# Interface mutations in a minibinder against shikimate kinase

A phenylalanine on a helix of shikimate kinase is the most distinctive residue of the site, surrounded by side chains from the first and third helices of a 79-residue minibinder. All structures and outcomes here are computed predictions, and experiments might show otherwise.

Target sequence: MNEKIYLTGFMGSGKTTVGQALGKAIGYQVIDTDQWIEQTYKTSISTIFEEKGEGYFRSLETEALRNLLNKRAIITTGGGIVVREENRQIMKQSGKVIFLDCEIEEVIRRTSMDHSRPLLKQKNKEQISAMFKERLPFYREADIQIDTTGKSILSLVEELKSLMLR

Starting binder: MSEMQFFLLDYIDKALERAELAAAEKPDSEIAERLAKLERIAAKQARIVLNGEGDRKQDAQRFALVERELKEIEQLAEQ

Modelled complex:
């Protein structure tokens, strides 16, 4: 396998965790777009945001995708990278796009429900659900969609390896 | 919901996932303590983001707080 792989998904889907485990399993380096931006521009994401704003940061995500076009790697991405049509086209044309799909109830549980992450009220859970639904059509443009709900990292990696061979 | 709110919530989640990975790679009591602190900070910041739109400076300060704790954990894990 020589194809570049993009991992996409909403918050709570485990993109970074799955990406690291998959990279180890298939011998691919893993490159995170946020970390690429930080390393390339020698500054932090928070500093970029404070000085230039969210819109400028989105333009750097597109620059990251363009600069990684020829890398044989797993690219882990932020949850918003799919919103810009240009980004979706770059990813589709330069690699295999995988959407890590996690049921919204599990996303909410991961972000709100244990002793270390209490305090989300029902209205906040509804806001998160609406955010997901708005972006779902963009995620579903991926080449492969995998349900991560309730699965171990090992199981997910084995399923992904099987799907990529087809 | 604004794209800004989504951006901040998404970053908070990514920071937690990176911190959790770092803690798993190097089990250590200081890393575990800092991870617990980051989890409390992240939950509070996420709730603030969901309940209102701050200006860019206030949002950047909340962002930097989460980011600083993440970087501390990652630095400790690399030792």
């Amino acid at each position: 396998m020589n194809e570049k792989i993009y991992l996409t998904g909403f918050m709570g889907s485990g993109k970074t965790t799955v990406g690291q485990a998959l990279g180890k399993a298939i011998g691919y380096q893993v490159i995170d777009t946020d970390q690429w931006i930080e390393q390339t521009y020698k500054t932090s994401i928070s500093t970029i945001f404070e000085e230039k704003g969210e819109g400028y940061f989105r333009s750097l995500e597109t620059e990251a995708l363009r600069n990684l076009l020829n890398k044989r790697a797993i690219i882990t991405t932020g949850g918003g990278i799919v919103v810009r049509e240009e980004n979706r086209q770059i990813m589709k044309q330069s690699g295999k796009v995988i959407f890590l799909d996690c049921e919204i109830e599990e996303v909410i549980r991961r972000t709100s429900m244990d002793h270390s992450r209490p305090l989300l009220k029902q209205k906040n859970k509804e806001q998160i659900s609406a955010m997901f639904k708005e972006r779902l059509p963009f995620y579903r443009e991926a080449d492969i969609q995998i349900d991560t709900t309730g699965k171990s990292i090992l199981s997910l990696v084995e399923e992904l390896k099987s799907l990529m061979l087809r | 919901m604004s794209e800004m709110q989504f951006f901040l919530l998404d970053y908070i989640d990514k920071a937690l996932e990176r911190a959790e990975l770092a803690a798993a790679e190097k089990p250590d009591s200081e890393i575990a303590e800092r991870l617990a602190k980051l989890e409390r900070i992240a939950a509070k910041q996420a709730r603030i983001v969901l309940n209102g739109e701050g200006d860019r400076k206030q949002d950047a300060q909340r962002f930097a707080l989460v980011e600083r704790e993440l970087k501390e954990i990652e630095q400790l894990a690399e030792q």

The phenylalanine is target Phe49. Each step mutates the reference, meaning the best binder so far, and is compared with it.

## 1. M4A + N51E

M4A + N51E is predicted to be advantageous and becomes the reference. In binder helix 1, Ala4 keeps the contact of Met4 with target Phe49 but no longer reaches Glu54. In helix 2, Glu51 gives up the hydrogen bond of Asn51 to target Asn124, while binder Arg47 gains contact with target Leu120. These changes do not clearly explain the gain.

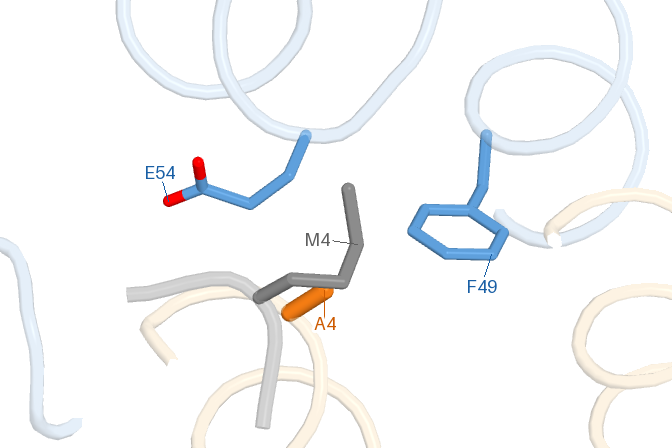
M4A beside target Phe49 and Glu54, with the old side chain gray, the new one orange and target residues blue. Only one of the repeated predictions is pictured each time, with dashes for its possible hydrogen bonds; only those that persist from model to model count as bonds in the text.

## 2. M1Y + E17Y

With M1Y + E17Y, the modelled interface deteriorates sharply. Glu17 in binder helix 1 hydrogen-bonds to the backbone of target Thr16 and Thr17 and to the Thr17 side chain, whereas tyrosine bonds to the Gly12 and Gly14 backbone. A carboxylate probably suits the start of this target helix better. Binder Tyr1 also loses the methionine's contacts with target Gln127, Ile128 and Met131.

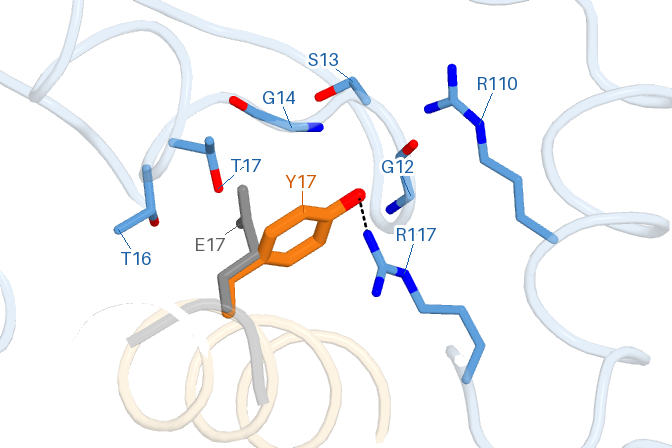
E17Y with target Gly12, Gly14, Thr16 and Thr17.

## 3. F6M + E53G

F6M + E53G is predicted to be tolerated, but brings no gain and is not kept. Phe6 in binder helix 1 nestles among target Phe10, Met11, Gly79, Met131 and Arg135. Methionine retains Met131 and Arg135, suggesting that a long nonpolar chain can stand in for the ring. Binder loop position 53 has no lasting target contact in either form.

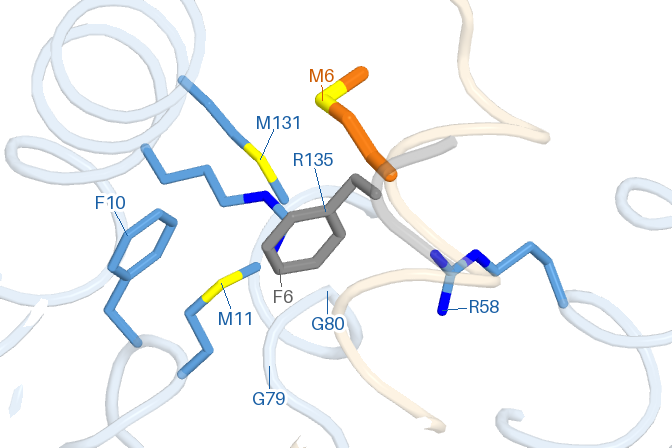
F6M among target Phe10, Met11, Gly79, Met131 and Arg135.

## 4. R56A + A64S

R56A + A64S, both in binder helix 3, is expected to reduce affinity. Arg56 lies along target Phe49, Glu50 and Gly53 and hydrogen-bonds to the Glu50 backbone, all of which alanine loses. Binder position 64 only grazes target Ser46 before and after, so the missing arginine is the likelier cause.

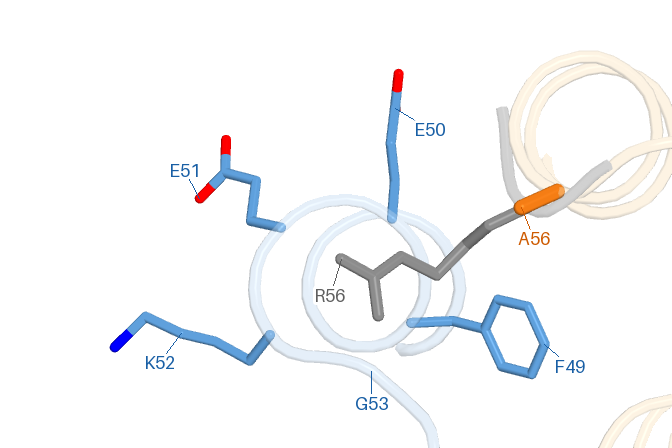
R56A beside target Phe49, Glu50 and Gly53.

## 5. F6V + E17Q

F6V + E17Q is predicted to be strongly damaging. Of the target residues around binder Phe6, the short valine reaches only Met131. Binder Gln17 preserves the backbone hydrogen bonds but loses the charge and the bond to the side chain of target Thr17. An underfilled pocket and weaker polar anchoring may both contribute.

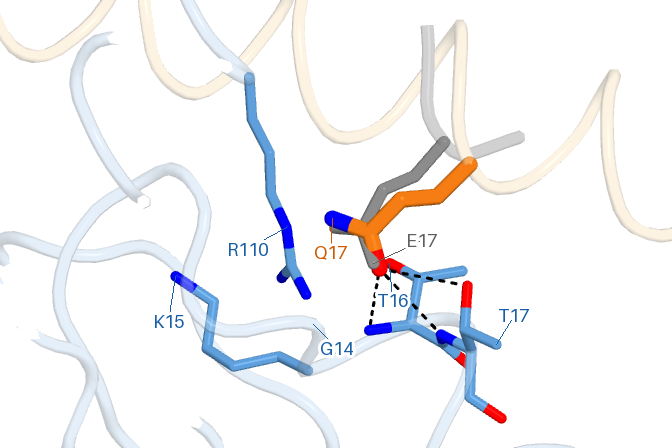
E17Q with target Gly14, Thr16 and Thr17.

## 6. E3R + E17S + R18H + R56Q

A large reduction in affinity is expected from E3R + E17S + R18H + R56Q. Charge reversal at binder position 3 removes a salt bridge to target Arg135. Binder Ser17 touches target Thr16 without the glutamate's hydrogen bonds, position 18 shifts from target Gln35 to Thr16, and binder Gln56 makes no lasting contact. The cost cannot be assigned to any single loss.

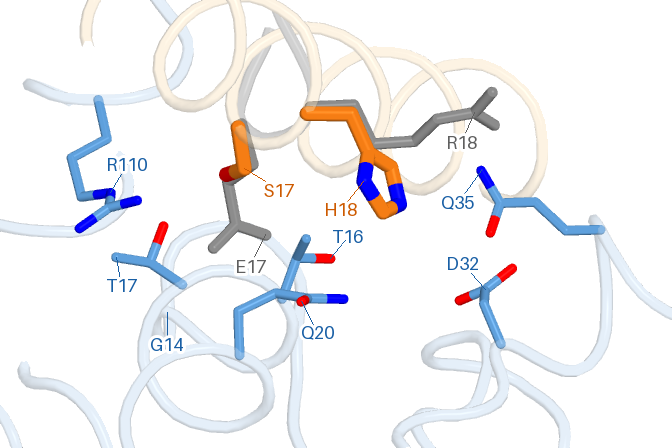
E17S + R18H near target Thr16, Thr17 and Gln35.

## 7. D13Y + L50W

D13Y + L50W is predicted to be damaging. In binder helix 1, Tyr13 trades the aspartate's hydrogen bond to the target Gly12 backbone for one to the Thr111 backbone. In helix 2, Trp50 keeps target Asn124 and adds Ile128. Both larger residues touch more of the target, so the contacts give no simple explanation, although the Gly12 bond may matter.

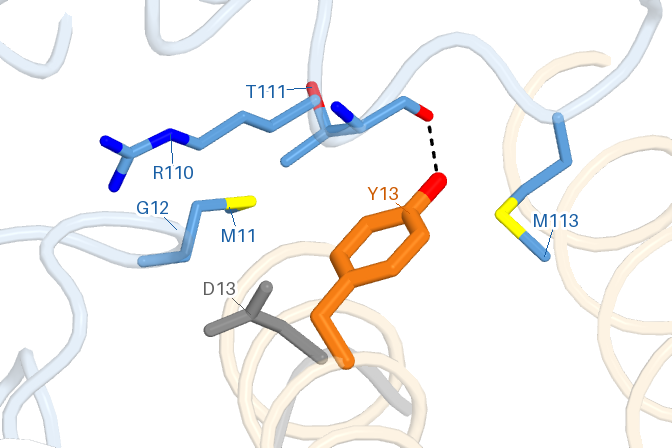
D13Y with target Met11, Gly12, Thr111 and Met113.

## 8. F6R + D13L + E17I + D59G

With F6R + D13L + E17I + D59G, the modelled interface deteriorates severely. The binder can no longer be placed reliably, so its new contacts are unknown. Plausible causes are a charge in the largely nonpolar pocket of binder Phe6, side chains unable to hydrogen-bond at positions 13 and 17, and a flexible glycine in helix 3.

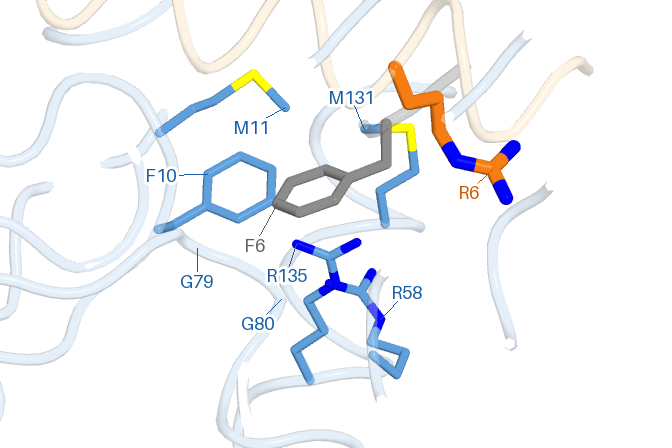
The site of F6R, with target Phe10, Met11, Met131 and Arg135.

## 9. F6R + D13Q + F63W + L65M

F6R + D13Q + F63W + L65M is expected to reduce affinity greatly. Binder Arg6 forms a salt bridge with target Glu134 but leaves Phe10, Met11 and Gly79. Binder Gln13 bonds to target Ser112 instead of Gly12. In helix 3, Trp63 keeps the phenylalanine's partners, target Ile45, Ser46 and Phe49, and position 65 stays off the interface. The new polar contacts apparently fail to offset the losses.

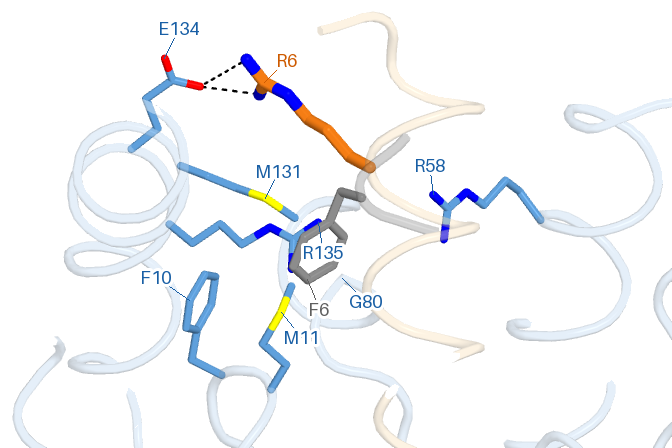
F6R with target Phe10, Met11, Met131, Glu134 and Arg135.

## 10. E3W + A43L

E3W + A43L is predicted to be damaging. Binder Trp3 rests against target Glu54 and Arg58, removing a like-charge pairing with Glu54 but also the salt bridge to Arg135. In helix 2, Leu43 reaches target Met113. The salt bridge may be worth more than the added contact surface.

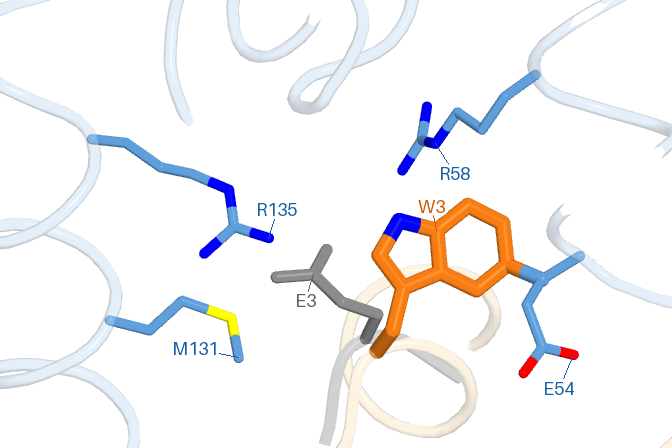
E3W near target Glu54, Arg58 and Arg135.

## 11. F6P + F63Y

After F6P + F63Y, the modelled interface deteriorates. Binder Pro6 touches only target Met131 and, lacking a backbone NH, may also disturb helix 1. Binder Tyr63 keeps target Ile45 and Ser46 but loses Phe49, so both positions give up nonpolar contact.

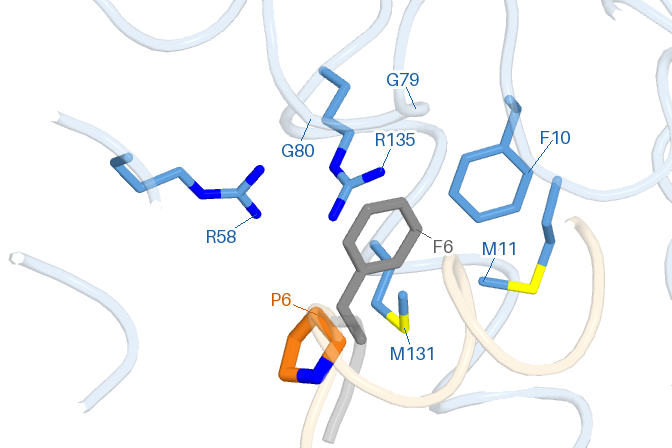
F6P among target Phe10, Met11, Met131 and Arg135.

## 12. D10W + A42T

D10W + A42T is predicted to be highly damaging. Asp10 in binder helix 1 forms a salt bridge with target Lys15 and a hydrogen bond to the Gly79 backbone. Tryptophan loses both and lies against target Asp34 and Gly78. Binder position 42 makes no lasting contact either way, which points to the bulky ring in a polar site as the main cause.

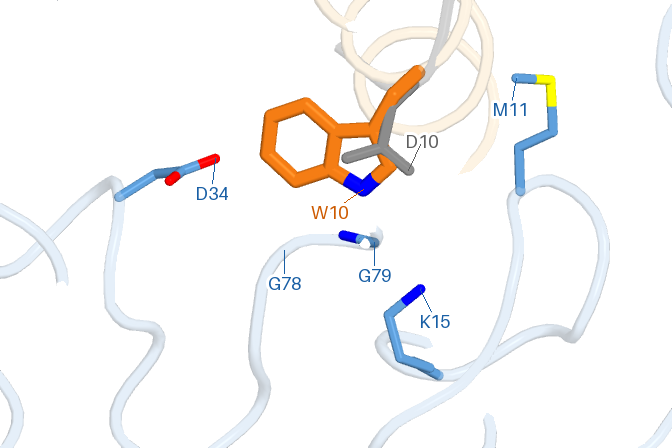
D10W with target Lys15, Asp34, Gly78 and Gly79.

## 13. A46G + R56K

A46G + R56K is expected to reduce affinity. Binder Lys56 keeps the positive charge, yet only brushes target Phe49 and Glu50 and loses the backbone hydrogen bond. Arginine's reach and flat guanidinium group may therefore count for more than charge. Binder Gly46, at the interface margin, could also loosen helix 2.

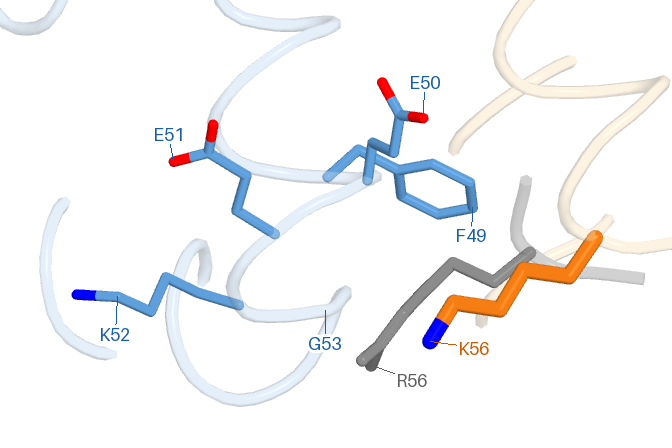
R56K beside target Phe49, Glu50 and Gly53.

## 14. F7V + D13S + R56Y + A64Y

With F7V + D13S + R56Y + A64Y, the modelled interface deteriorates. In binder helix 1, Val7 retains target Phe49 and Phe57 but loses the ring's contacts with Ile45 and Glu54. Binder Ser13 keeps the bond to target Gly12 but leaves Met11. Binder Tyr56 lacks the bond to target Glu50, and Tyr64 finds no partner. These losses probably add up.

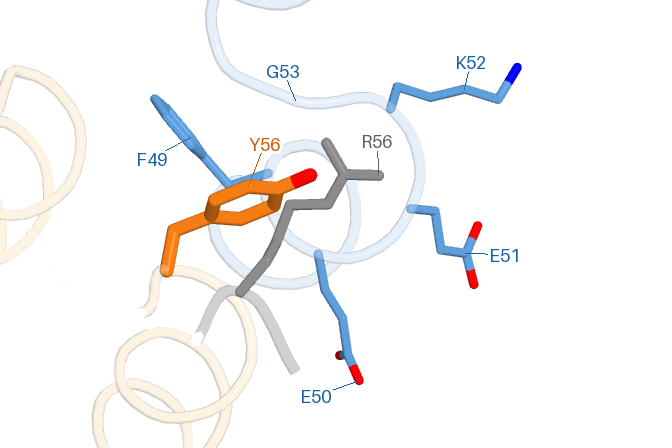
R56Y near target Phe49, Glu50 and Gly53.

## 15. L8V + Y11F

L8V + Y11F is expected to enhance affinity, and the pair joins the step 1 mutations in the reference. In binder helix 1, Val8 meets target Phe49, where leucine had no lasting contact. Binder Phe11 settles against target Ile45, whereas tyrosine only skimmed Asp34. Both plausibly improve the fit to this hydrophobic patch, but neither is tested alone.

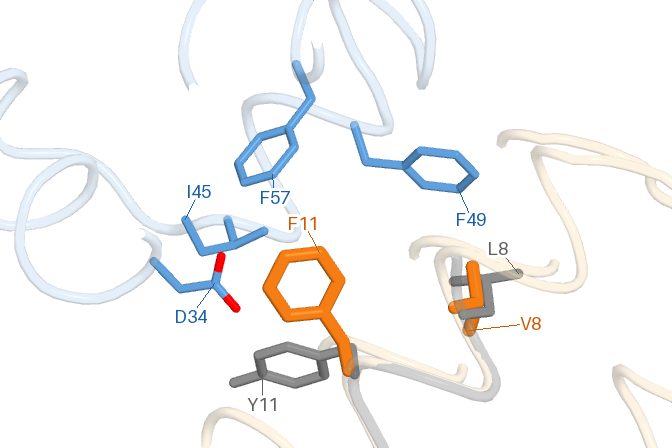
L8V + Y11F with target Asp34, Ile45, Phe49 and Phe57.

## 16. F7A + L21E + K44R + E67S

F7A + L21E + K44R + E67S is predicted to be damaging. Binder Ala7 retains only target Phe49. In helix 3, Ser67 still bonds to the target Ser46 side chain but loses the glutamate's bonds to the Ile45 and Ser46 backbone. Binder Arg44 makes no lasting contact, and a new hydrogen bond from Glu21 to target Thr17 apparently cannot compensate for the shortened side chains.

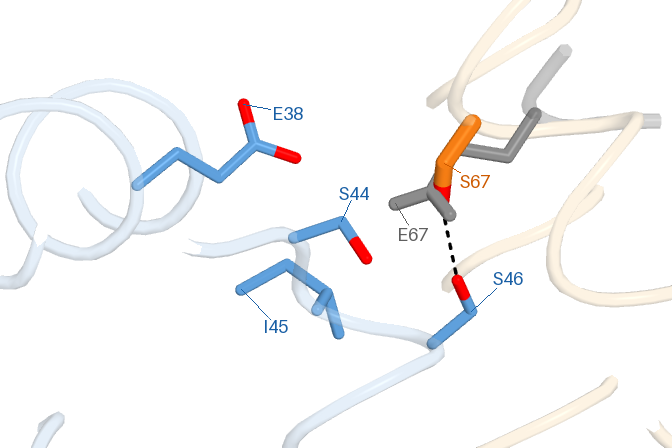
E67S beside target Glu38, Ser44, Ile45 and Ser46.

## 17. R47Q + A60Y

R47Q + A60Y is expected to reduce affinity. In binder helix 2, Gln47 loses the arginine's hydrogen bond to the target Pro118 backbone and its contact with Leu120. In helix 3, Tyr60 keeps target Glu50 but exchanges Phe49 for Ser46, perhaps because the ring cannot fit where alanine sits.

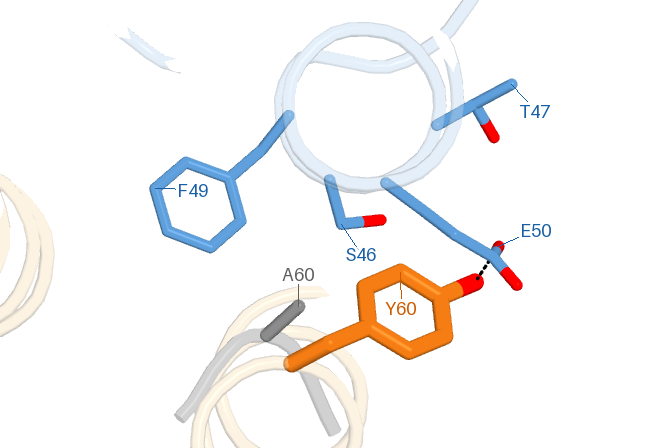
A60Y with target Ser46, Phe49 and Glu50.

## 18. S29P + E39R + D55T + F63M

With S29P + E39R + D55T + F63M, the modelled interface improves, and all four mutations are kept. Binder Met63 holds target Ile45 and Ser46 and adds Phe49, which Phe63 does not reach in the step 15 reference. Binder Arg39 grazes target Met113 and His115, while positions 29 and 55 stay off the interface. The flexible methionine may fit the patch better, though the other mutations could contribute.

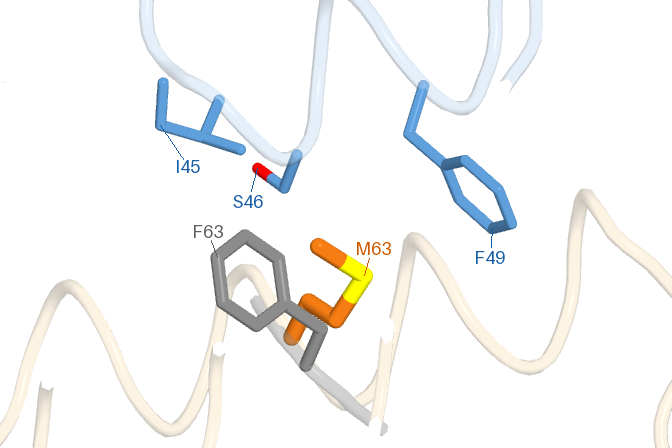
F63M against target Ile45, Ser46 and Phe49.

## The resulting design and what the target favors

The best design is that of step 18, carrying M4A + L8V + Y11F + S29P + E39R + N51E + D55T + F63M. Its interface is modelled with confidence and is predicted to be far better than the starting one. In this complex, binder Glu51 also forms salt bridges with target Lys121 and Lys123.

Final binder: MSEAQFFVLDFIDKALERAELAAAEKPDPEIAERLAKLRRIAAKQARIVLEGEGTRKQDAQRMALVERELKEIEQLAEQ

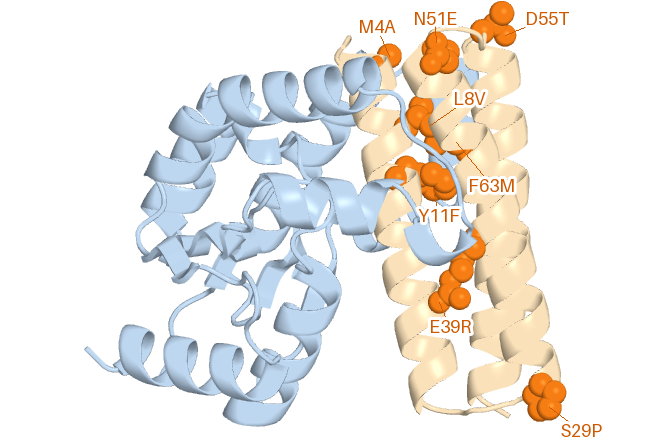
The whole final complex, with the target pale blue, the binder pale orange and side chains that differ from the start as orange spheres.

Because every step combines mutations, preferences at single positions are inferences. Around target Ile45 and Phe49, the predictions favor a nonpolar binder face, with aromatic Phe7 and Phe11, flexible Met63 and small Ala4, Val8 and Ala60. Beside target Met131 and Arg135, they favor a large nonpolar residue at binder position 6, either phenylalanine or methionine.

The favored polar anchors mostly engage the target backbone: binder Asp10 at target Gly79, Asp13 at Gly12, Glu17 at Thr16 and Thr17, Glu67 at Ile45 and Ser46, and Arg56 at Glu50. Binder Glu3 adds a salt bridge to target Arg135. The predictions disfavor shrinking binder positions 6 and 7, placing a charge at 6, putting bulky rings at 3, 10, 13 or 60, and replacing Glu17 or Arg56, even with similar residues.